Designing a nanobody against an iron-only hydrogenase system regulator

The starting design is a nanobody modelled against an iron-only hydrogenase system regulator from Lentisphaerota, or possibly one domain of it. All structures and binding effects here are computed, and however plausible, none has been measured.

Target sequence: MAKKKKDNHIIVAIHVTDRVKQASRVQSVLTKYGGYIKTRIGLHEAKGKAASPNGLILLELVGADRCCRTVLADLNSVIGVEAKSVVFEH

Starting nanobody: QVQLVESGGGLVQPGGSLRLSCAASRSISGALYMGWYRQAPGKERESVASHSTSLGADYADSVKGRFTISRDNAKNTVYLQMNSLKPEDTAVYYCTTLYSSALEPSWGQGTQVTVSS

The predicted pose of the binder on its target:
């Protein structure tokens, strides 16, 4: 029995420039890849200007690098969304 | 690794049209995502049009119905057709792609579009 190295540990940072307008599109992408998302943290301006449309989402993904690339492609295709990743190989 | 070169910008009157091209140094049939951004003087960069293989095309509200993203795989080129141009469309336009072999999008250096009477 050969146990291969576990899935890579992947962090995705997502900047949303109009999170009110784009929330449903972003959520649809996250739902599509929900089986690969271990942790999701939503960040927005903690200094309490509810009028700010911008937000950050951090994801912890598990899975093959190919899945991460597909997630990044779909996220970046949503207008007002810019996504970047960091990959830790195990 | 991939180089992207935009062209087709210029000076145009309101109501006019331009077609921007983004030539890629590699086959674009492997691109999972393609997009166009713009940045006007004194403003933050904003996404304008995008396409992914699984979600299709998306457009900023300010350009819906006027701009169309497309590609020609045989020419390794991504296009942005811009119709009914307005002074507010004046900006440097950047193309971007994400290949299945990459973890970050690639970016061009931009082409200037100026809409002025």
């Amino acid at each position: 029995m050969a146990k291969k190295k576990k899935d890579n540990h992947i962090i995705v940072a997502i900047h949303v420039t109009d999170r009110v307008k784009q929330a449903s599109r972003v959520q649809s992408v996250l739902t599509k890849y929900g089986g690969y998302i271990k942790t999701r943290i939503g960040l927005h301006e903690a200094k309490g200007k509810a009028a700010s449309p911008n937000g950050l989402i951090l994801l912890e993904l598990v899975g093959a690098d190919r899945c991460c690339r597909t997630v990044l492609a779909d996220l970046n295709s949503v207008i007002g969304v810019e996504a970047k990743s960091v990959v830790f190989e195990h | 690794q991939v180089q992207l070169v935009e062209s087709g910008g210029g000076l145009v009157q309101p109501g006019g049209s331009l077609r921007l091209s983004c030539a890629a140094s590699r086959s674009i049939s492997g691109a999972l995502y393609m997009g166009w951004y713009r940045q006007a003087p004194g403003k933050e960069r904003e996404s304008v049009a995008s396409h992914s293989t699984s979600l299709g095309a998306d457009y900023a509200d300010s350009v819906k119905g006027r701009f169309t993203i497309s590609r020609d795989n045989a020419k390794n080129t991504v296009y942005l057709q811009m119709n009914s141009l307005k002074p507010e469309d004046t900006a440097v336009y950047y193309c971007t792609t994400l290949y299945s072999s990459a973890l970050e999008p690639s970016w061009g250096q931009g082409t200037q579009v100026t809409v002025s009477s």

Numbering runs sequentially along each chain and follows no antibody scheme. The nanobody sits against a target helix spanning R69 to S77 and the loop and strand that follow it. In its CDR1 loop, L32 lies against target R69 and A73, and Y33 against A73, N76 and S77. In CDR2, S50, S52 and S54 make hydrogen bonds among target K32, D74 and S77, while L55 rests on D74 and D58 reaches R25 and I79. In CDR3, L98 covers target L72 and A73, and S100 and L103 meet R69. The framework joins in, with S47 on target I79 and G80, and salt bridges from R45 to target E82 and from D61 to target K21.

1. True or false: the L55T variant would outperform the starting design in binding the target. False, it is predicted to fall far short. Binder L55, in CDR2, rests against D74 on the target helix, and with threonine the nanobody has no dependable modelled position. Threonine is shorter and more polar, so it probably cannot cover the surface that leucine does.

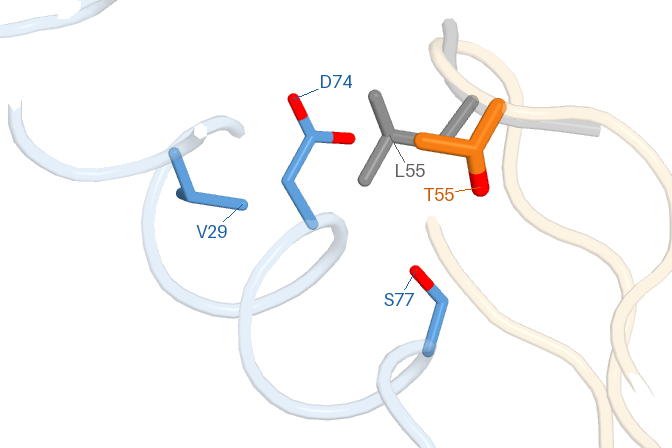
L55T laid onto the earlier design's pose near target V29, D74 and S77, with the old side chain gray, the new one orange and target residues blue. Here and below, any dashes link polar atoms that lie close in one sampled model; only those that persist from model to model count as bonds in the text.

2. L103T would impair recognition of the target. True? Not true; predicted recognition improves. In CDR3, binder L103 leans on target R69. Threonine instead hydrogen bonds to target S85, including a backbone-to-backbone bond, and neighboring binder E104 gains a salt bridge with target K84. Threonine favors an extended backbone, which may help the loop line up with this target strand. L103T is carried forward.

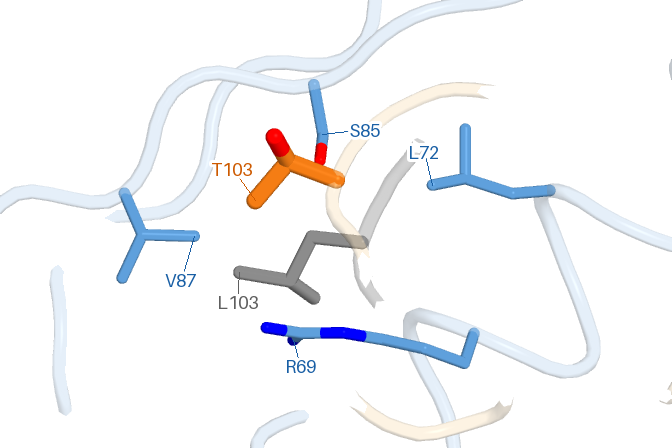
L103T with target R69, L72, S85 and V87.

3. Will A102S let the binder engage the target more strongly? No, far less strongly in this prediction than the best design so far. Binder A102, in CDR3, hydrogen bonds through its backbone to target R69, and the serine variant cannot be placed reliably. Serine adds only a hydroxyl and has the same backbone, so the contacts do not explain so large a drop.

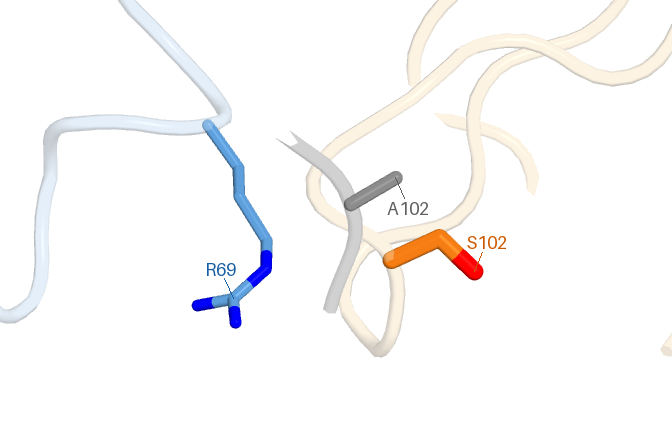
A102S beside target R69.

4. True or false: L98Y would bind better than the best design so far. False, it is expected to do much worse. Binder L98, in CDR3, sits on target L72 and A73, a nonpolar patch of the helix. With tyrosine, no convincing complex emerges. Its long, rigid ring and polar tip may fit poorly where leucine lies snugly.

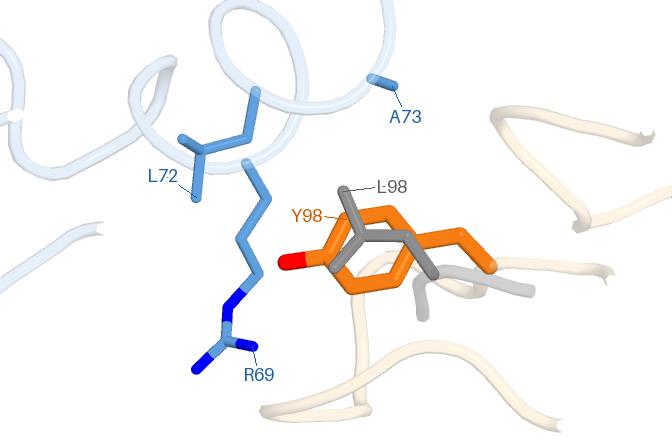
L98Y with target R69, L72 and A73.

5. L98F would weaken recognition of the target. Is that so? Yes, predicted recognition is greatly impaired. Leucine's contact with target L72 and A73 again gives way to an uncertain binding arrangement. Phenylalanine lacks tyrosine's hydroxyl, so the bulk or shape of the ring is the likelier problem in both variants.

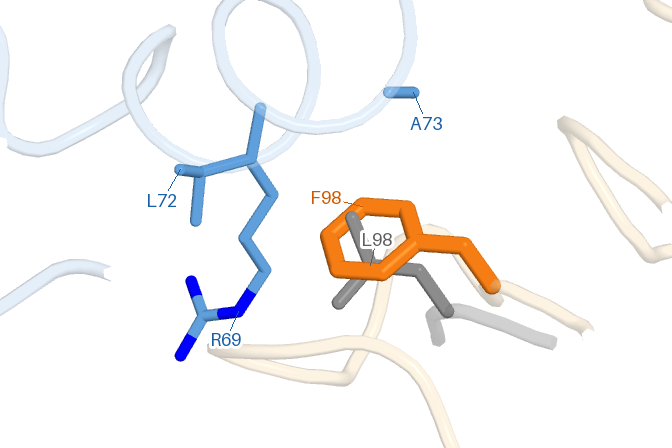
L98F with target R69, L72 and A73.

6. Will S52W make the binder hold the target more tightly? No, the computed binding is far weaker. Binder S52, in CDR2, hydrogen bonds to target D74, a natural pairing of a small hydroxyl with a carboxylate. The tryptophan variant finds no trustworthy position, probably because so large a side chain has no room against the helix.

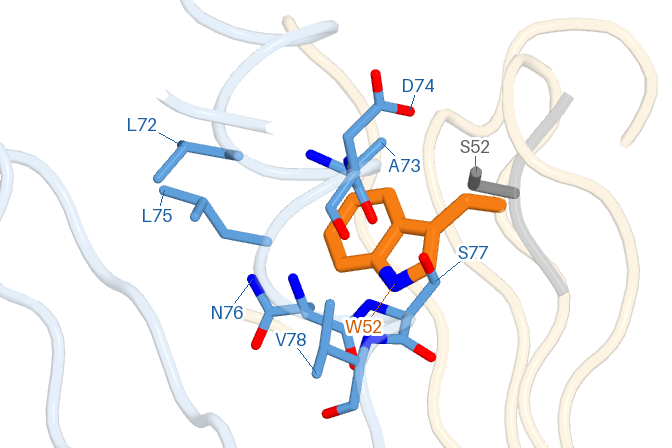
S52W laid onto the earlier design's pose, with target residues L72 through V78.

7. True or false: S52N would outperform the best design so far. False, it is predicted to underperform by a wide margin. Asparagine could in principle replace serine's hydrogen bond to target D74, yet the modelled complex is unreliable here too. Taken with tryptophan, this suggests that the site needs serine's short reach, and that polarity alone is not enough.

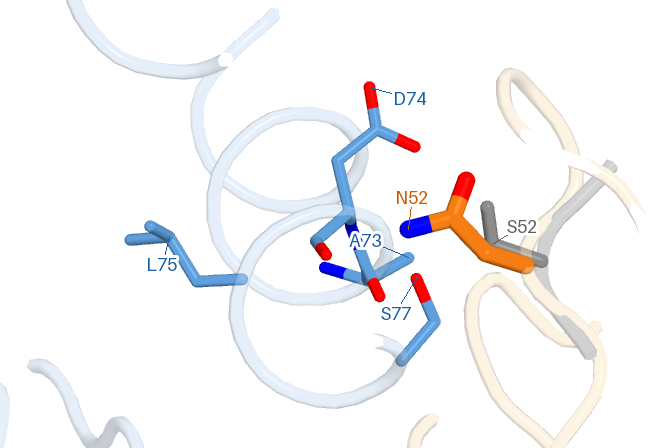
S52N laid onto the earlier design's pose, with target A73, D74, L75 and S77.

8. S50Q would impair recognition of the target. True? True, and severely so in the prediction. Binder S50, in CDR2, nestles against target S77 at the end of the helix and hydrogen bonds to its backbone. With glutamine, the nanobody's placement becomes doubtful. The longer side chain plausibly holds apart surfaces that serine lets come together.

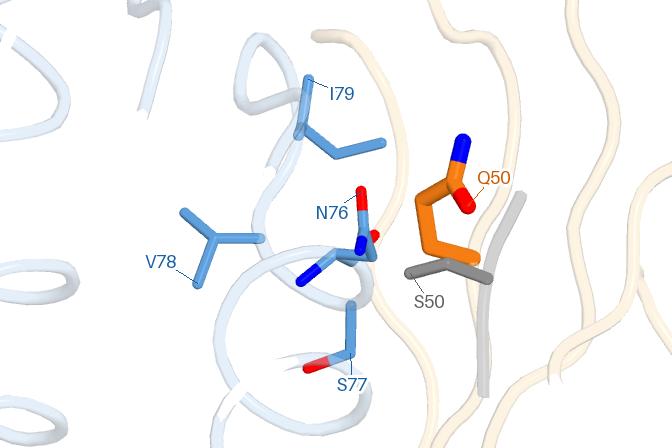
S50Q with target N76, S77, V78 and I79.

9. Will L32S let the binder engage the target more strongly? No, it is expected to engage far less strongly. Binder L32, in CDR1, lies against target R69, whose long hydrocarbon stem can support a nonpolar partner. The serine variant yields no well-defined complex, perhaps because a small polar side chain leaves that surface uncovered.

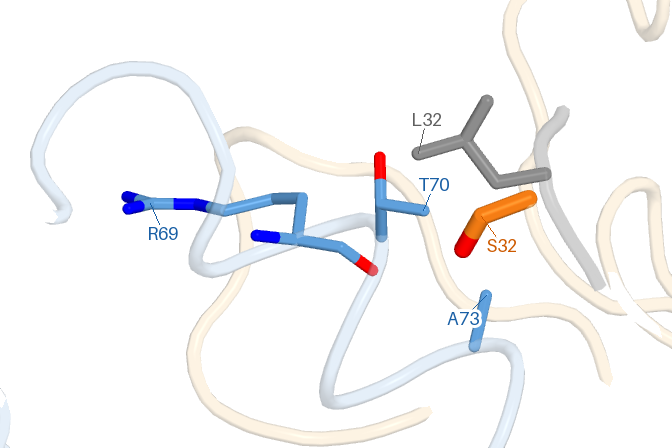
L32S laid onto the earlier design's pose, with target R69, T70 and A73.

10. True or false: T103P would bind better than the best design so far. False, its predicted binding is much poorer. Binder T103 ties CDR3 to target S85 through backbone hydrogen bonding, and with proline there is no credible docked arrangement. Proline has no backbone NH to donate and restricts the chain's shape, either of which could spoil the pairing with the strand.

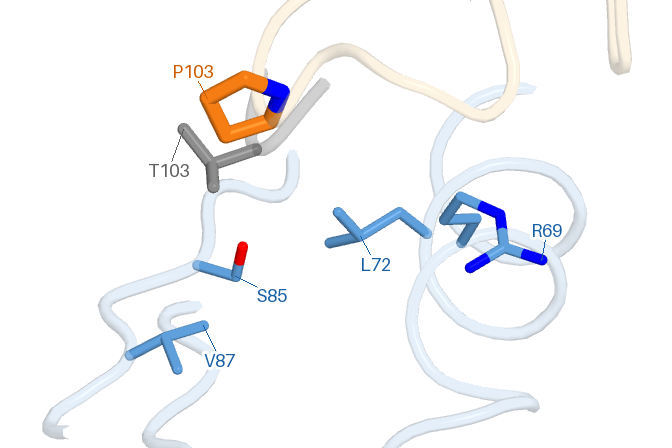
T103P with target R69, L72, S85 and V87.

11. D58Q would weaken recognition of the target. Is that so? No, recognition is predicted to improve. Binder D58, in CDR2, forms a salt bridge with target R25, touches I79 and hydrogen bonds to the I79 backbone. Glutamine keeps only the packing on I79, and binder S54 also loses its hydrogen bond to target K32. These losses do not explain the gain, though a neutral side chain may be easier to bury beside isoleucine than a charged one. D58Q is kept along with L103T.

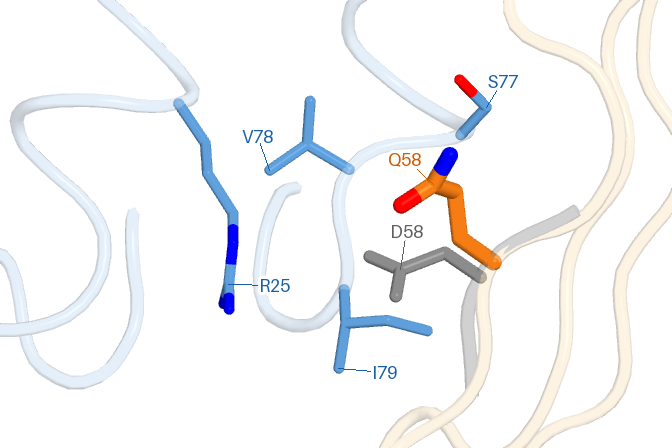
D58Q with target R25, S77, V78 and I79.

12. Will P105K make the binder hold the target more tightly? Yes, more tightly according to the prediction. Binder P105, in CDR3, only grazes target N76 and A83. Lysine lies along N76 and E82, hydrogen bonding to the first and forming a salt bridge with the second. Binder S54 regains its bond to target K32, while binder Y37 loses a hydrogen bond to the V81 backbone and T103 gives up part of its bonding to S85. Lysine's reach and positive charge seem to outweigh those losses, and P105K joins the retained mutations.

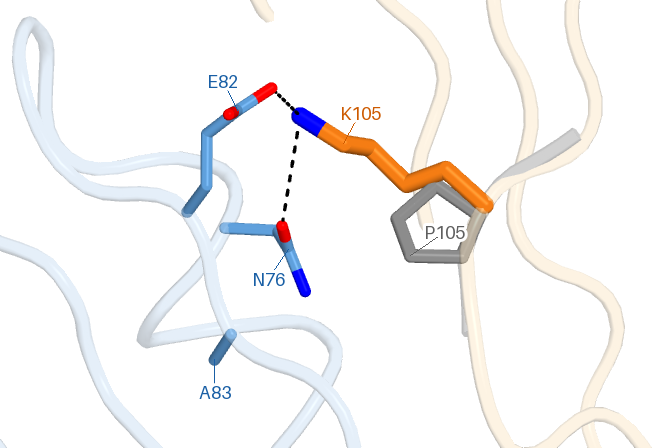
P105K with target N76, E82 and A83.

13. True or false: L98F, now alongside D58Q and P105K, would outperform the best design so far. False, it is again predicted to do far worse. This time phenylalanine does settle on target L72 and A73, as leucine does, and binder L55 gains contact with target S77. However, binder L32 loses its packing on target R69, Y33 on A73 and S50 on S77. The ring appears to keep its own contacts at its neighbors' expense, consistent with too much bulk here.

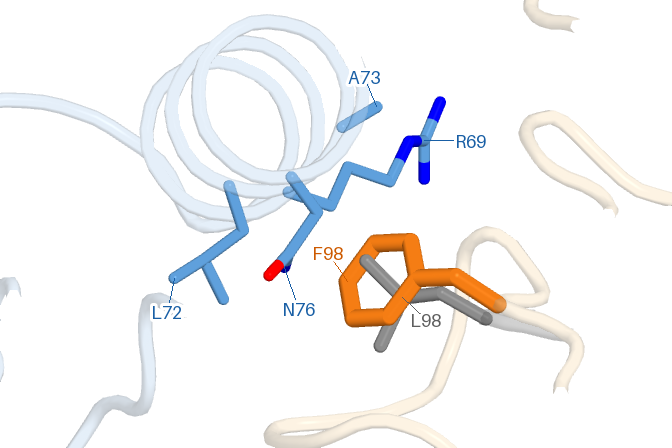
L98F with target R69, L72, A73 and N76.

14. A102S, added to the current best design, would impair recognition. True? Not true; predicted recognition stays about steady. Binder A102's backbone hydrogen bond to target R69 disappears, and serine merely brushes R69 and L72. The large drop seen in the earlier variant does not recur, so the effect may depend on the rest of the interface. Serine helps in neither setting, and alanine stays.

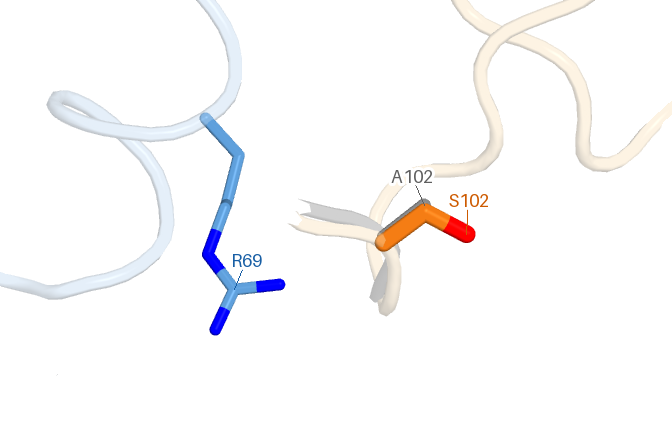
A102S beside target R69.

15. Will Q58A let the binder engage the target more strongly? No, the model has it engaging about as strongly. Alanine at binder position 58 rests on target I79, as glutamine does. Glutamine's amide therefore seems dispensable, which supports the idea that D58Q helps by removing aspartate's charge. Q58 remains in place.

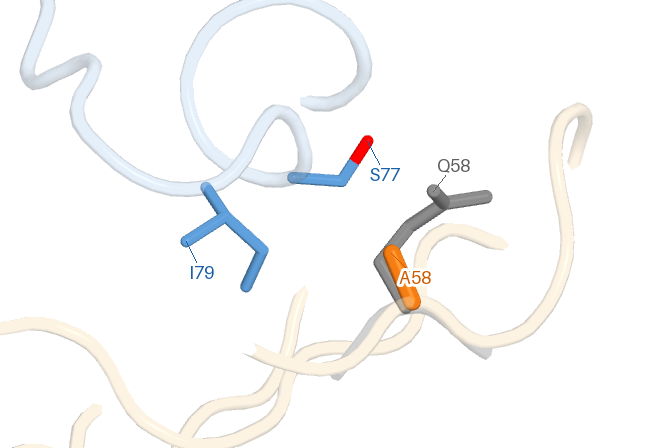
Q58A with target S77 and I79.

16. True or false: S29L would bind better than the best design so far. False, the two are expected to roughly tie. Binder position 29 is in CDR1, but neither serine nor leucine there keeps any lasting contact with the target. The added nonpolar surface apparently has nothing to lie against, and the mutation is not kept.

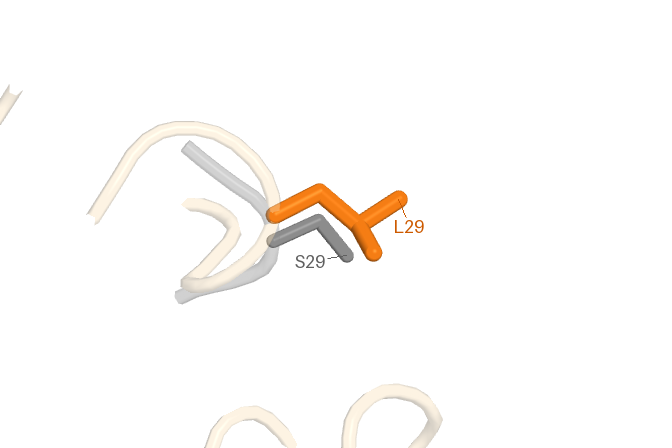
S29L, with no target residue close enough to be drawn.

The best design overall carries D58Q, L103T and P105K. It is predicted to bind far better than the starting design, although its modelled interface is only moderately certain.

Final nanobody: QVQLVESGGGLVQPGGSLRLSCAASRSISGALYMGWYRQAPGKERESVASHSTSLGAQYADSVKGRFTISRDNAKNTVYLQMNSLKPEDTAVYYCTTLYSSATEKSWGQGTQVTVSS

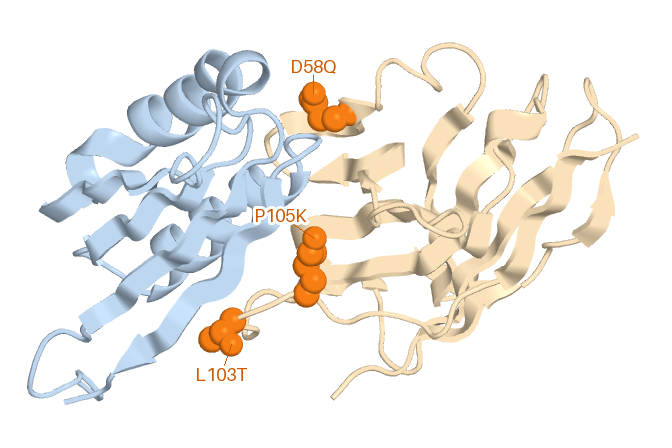
The whole final complex, with the target pale blue, the binder pale orange and the side chains that differ from the start as orange spheres.

Against the target helix from R69 to S77, the predictions favor a close fit of modestly sized side chains. Binder L32, L55 and L98 supply leucine packing on target R69, L72, A73 and D74, while the small hydroxyls of binder S50 and S52 bond to target S77 and D74. Aromatic rings at 98, larger residues at 50 or 52, and smaller polar ones at 32 or 55 are the changes to avoid.

Along the target strand, the predictions favor backbone pairing and complementary charge. Threonine at binder position 103 pairs with target S85 and brings E104 to target K84, whereas proline there is strongly disfavored. Lysine at 105 reaches target N76 and E82. Beside target I79, a neutral residue at binder position 58 is preferred even at the cost of a salt bridge, while serine at 102 and leucine at 29 offer no predicted gain.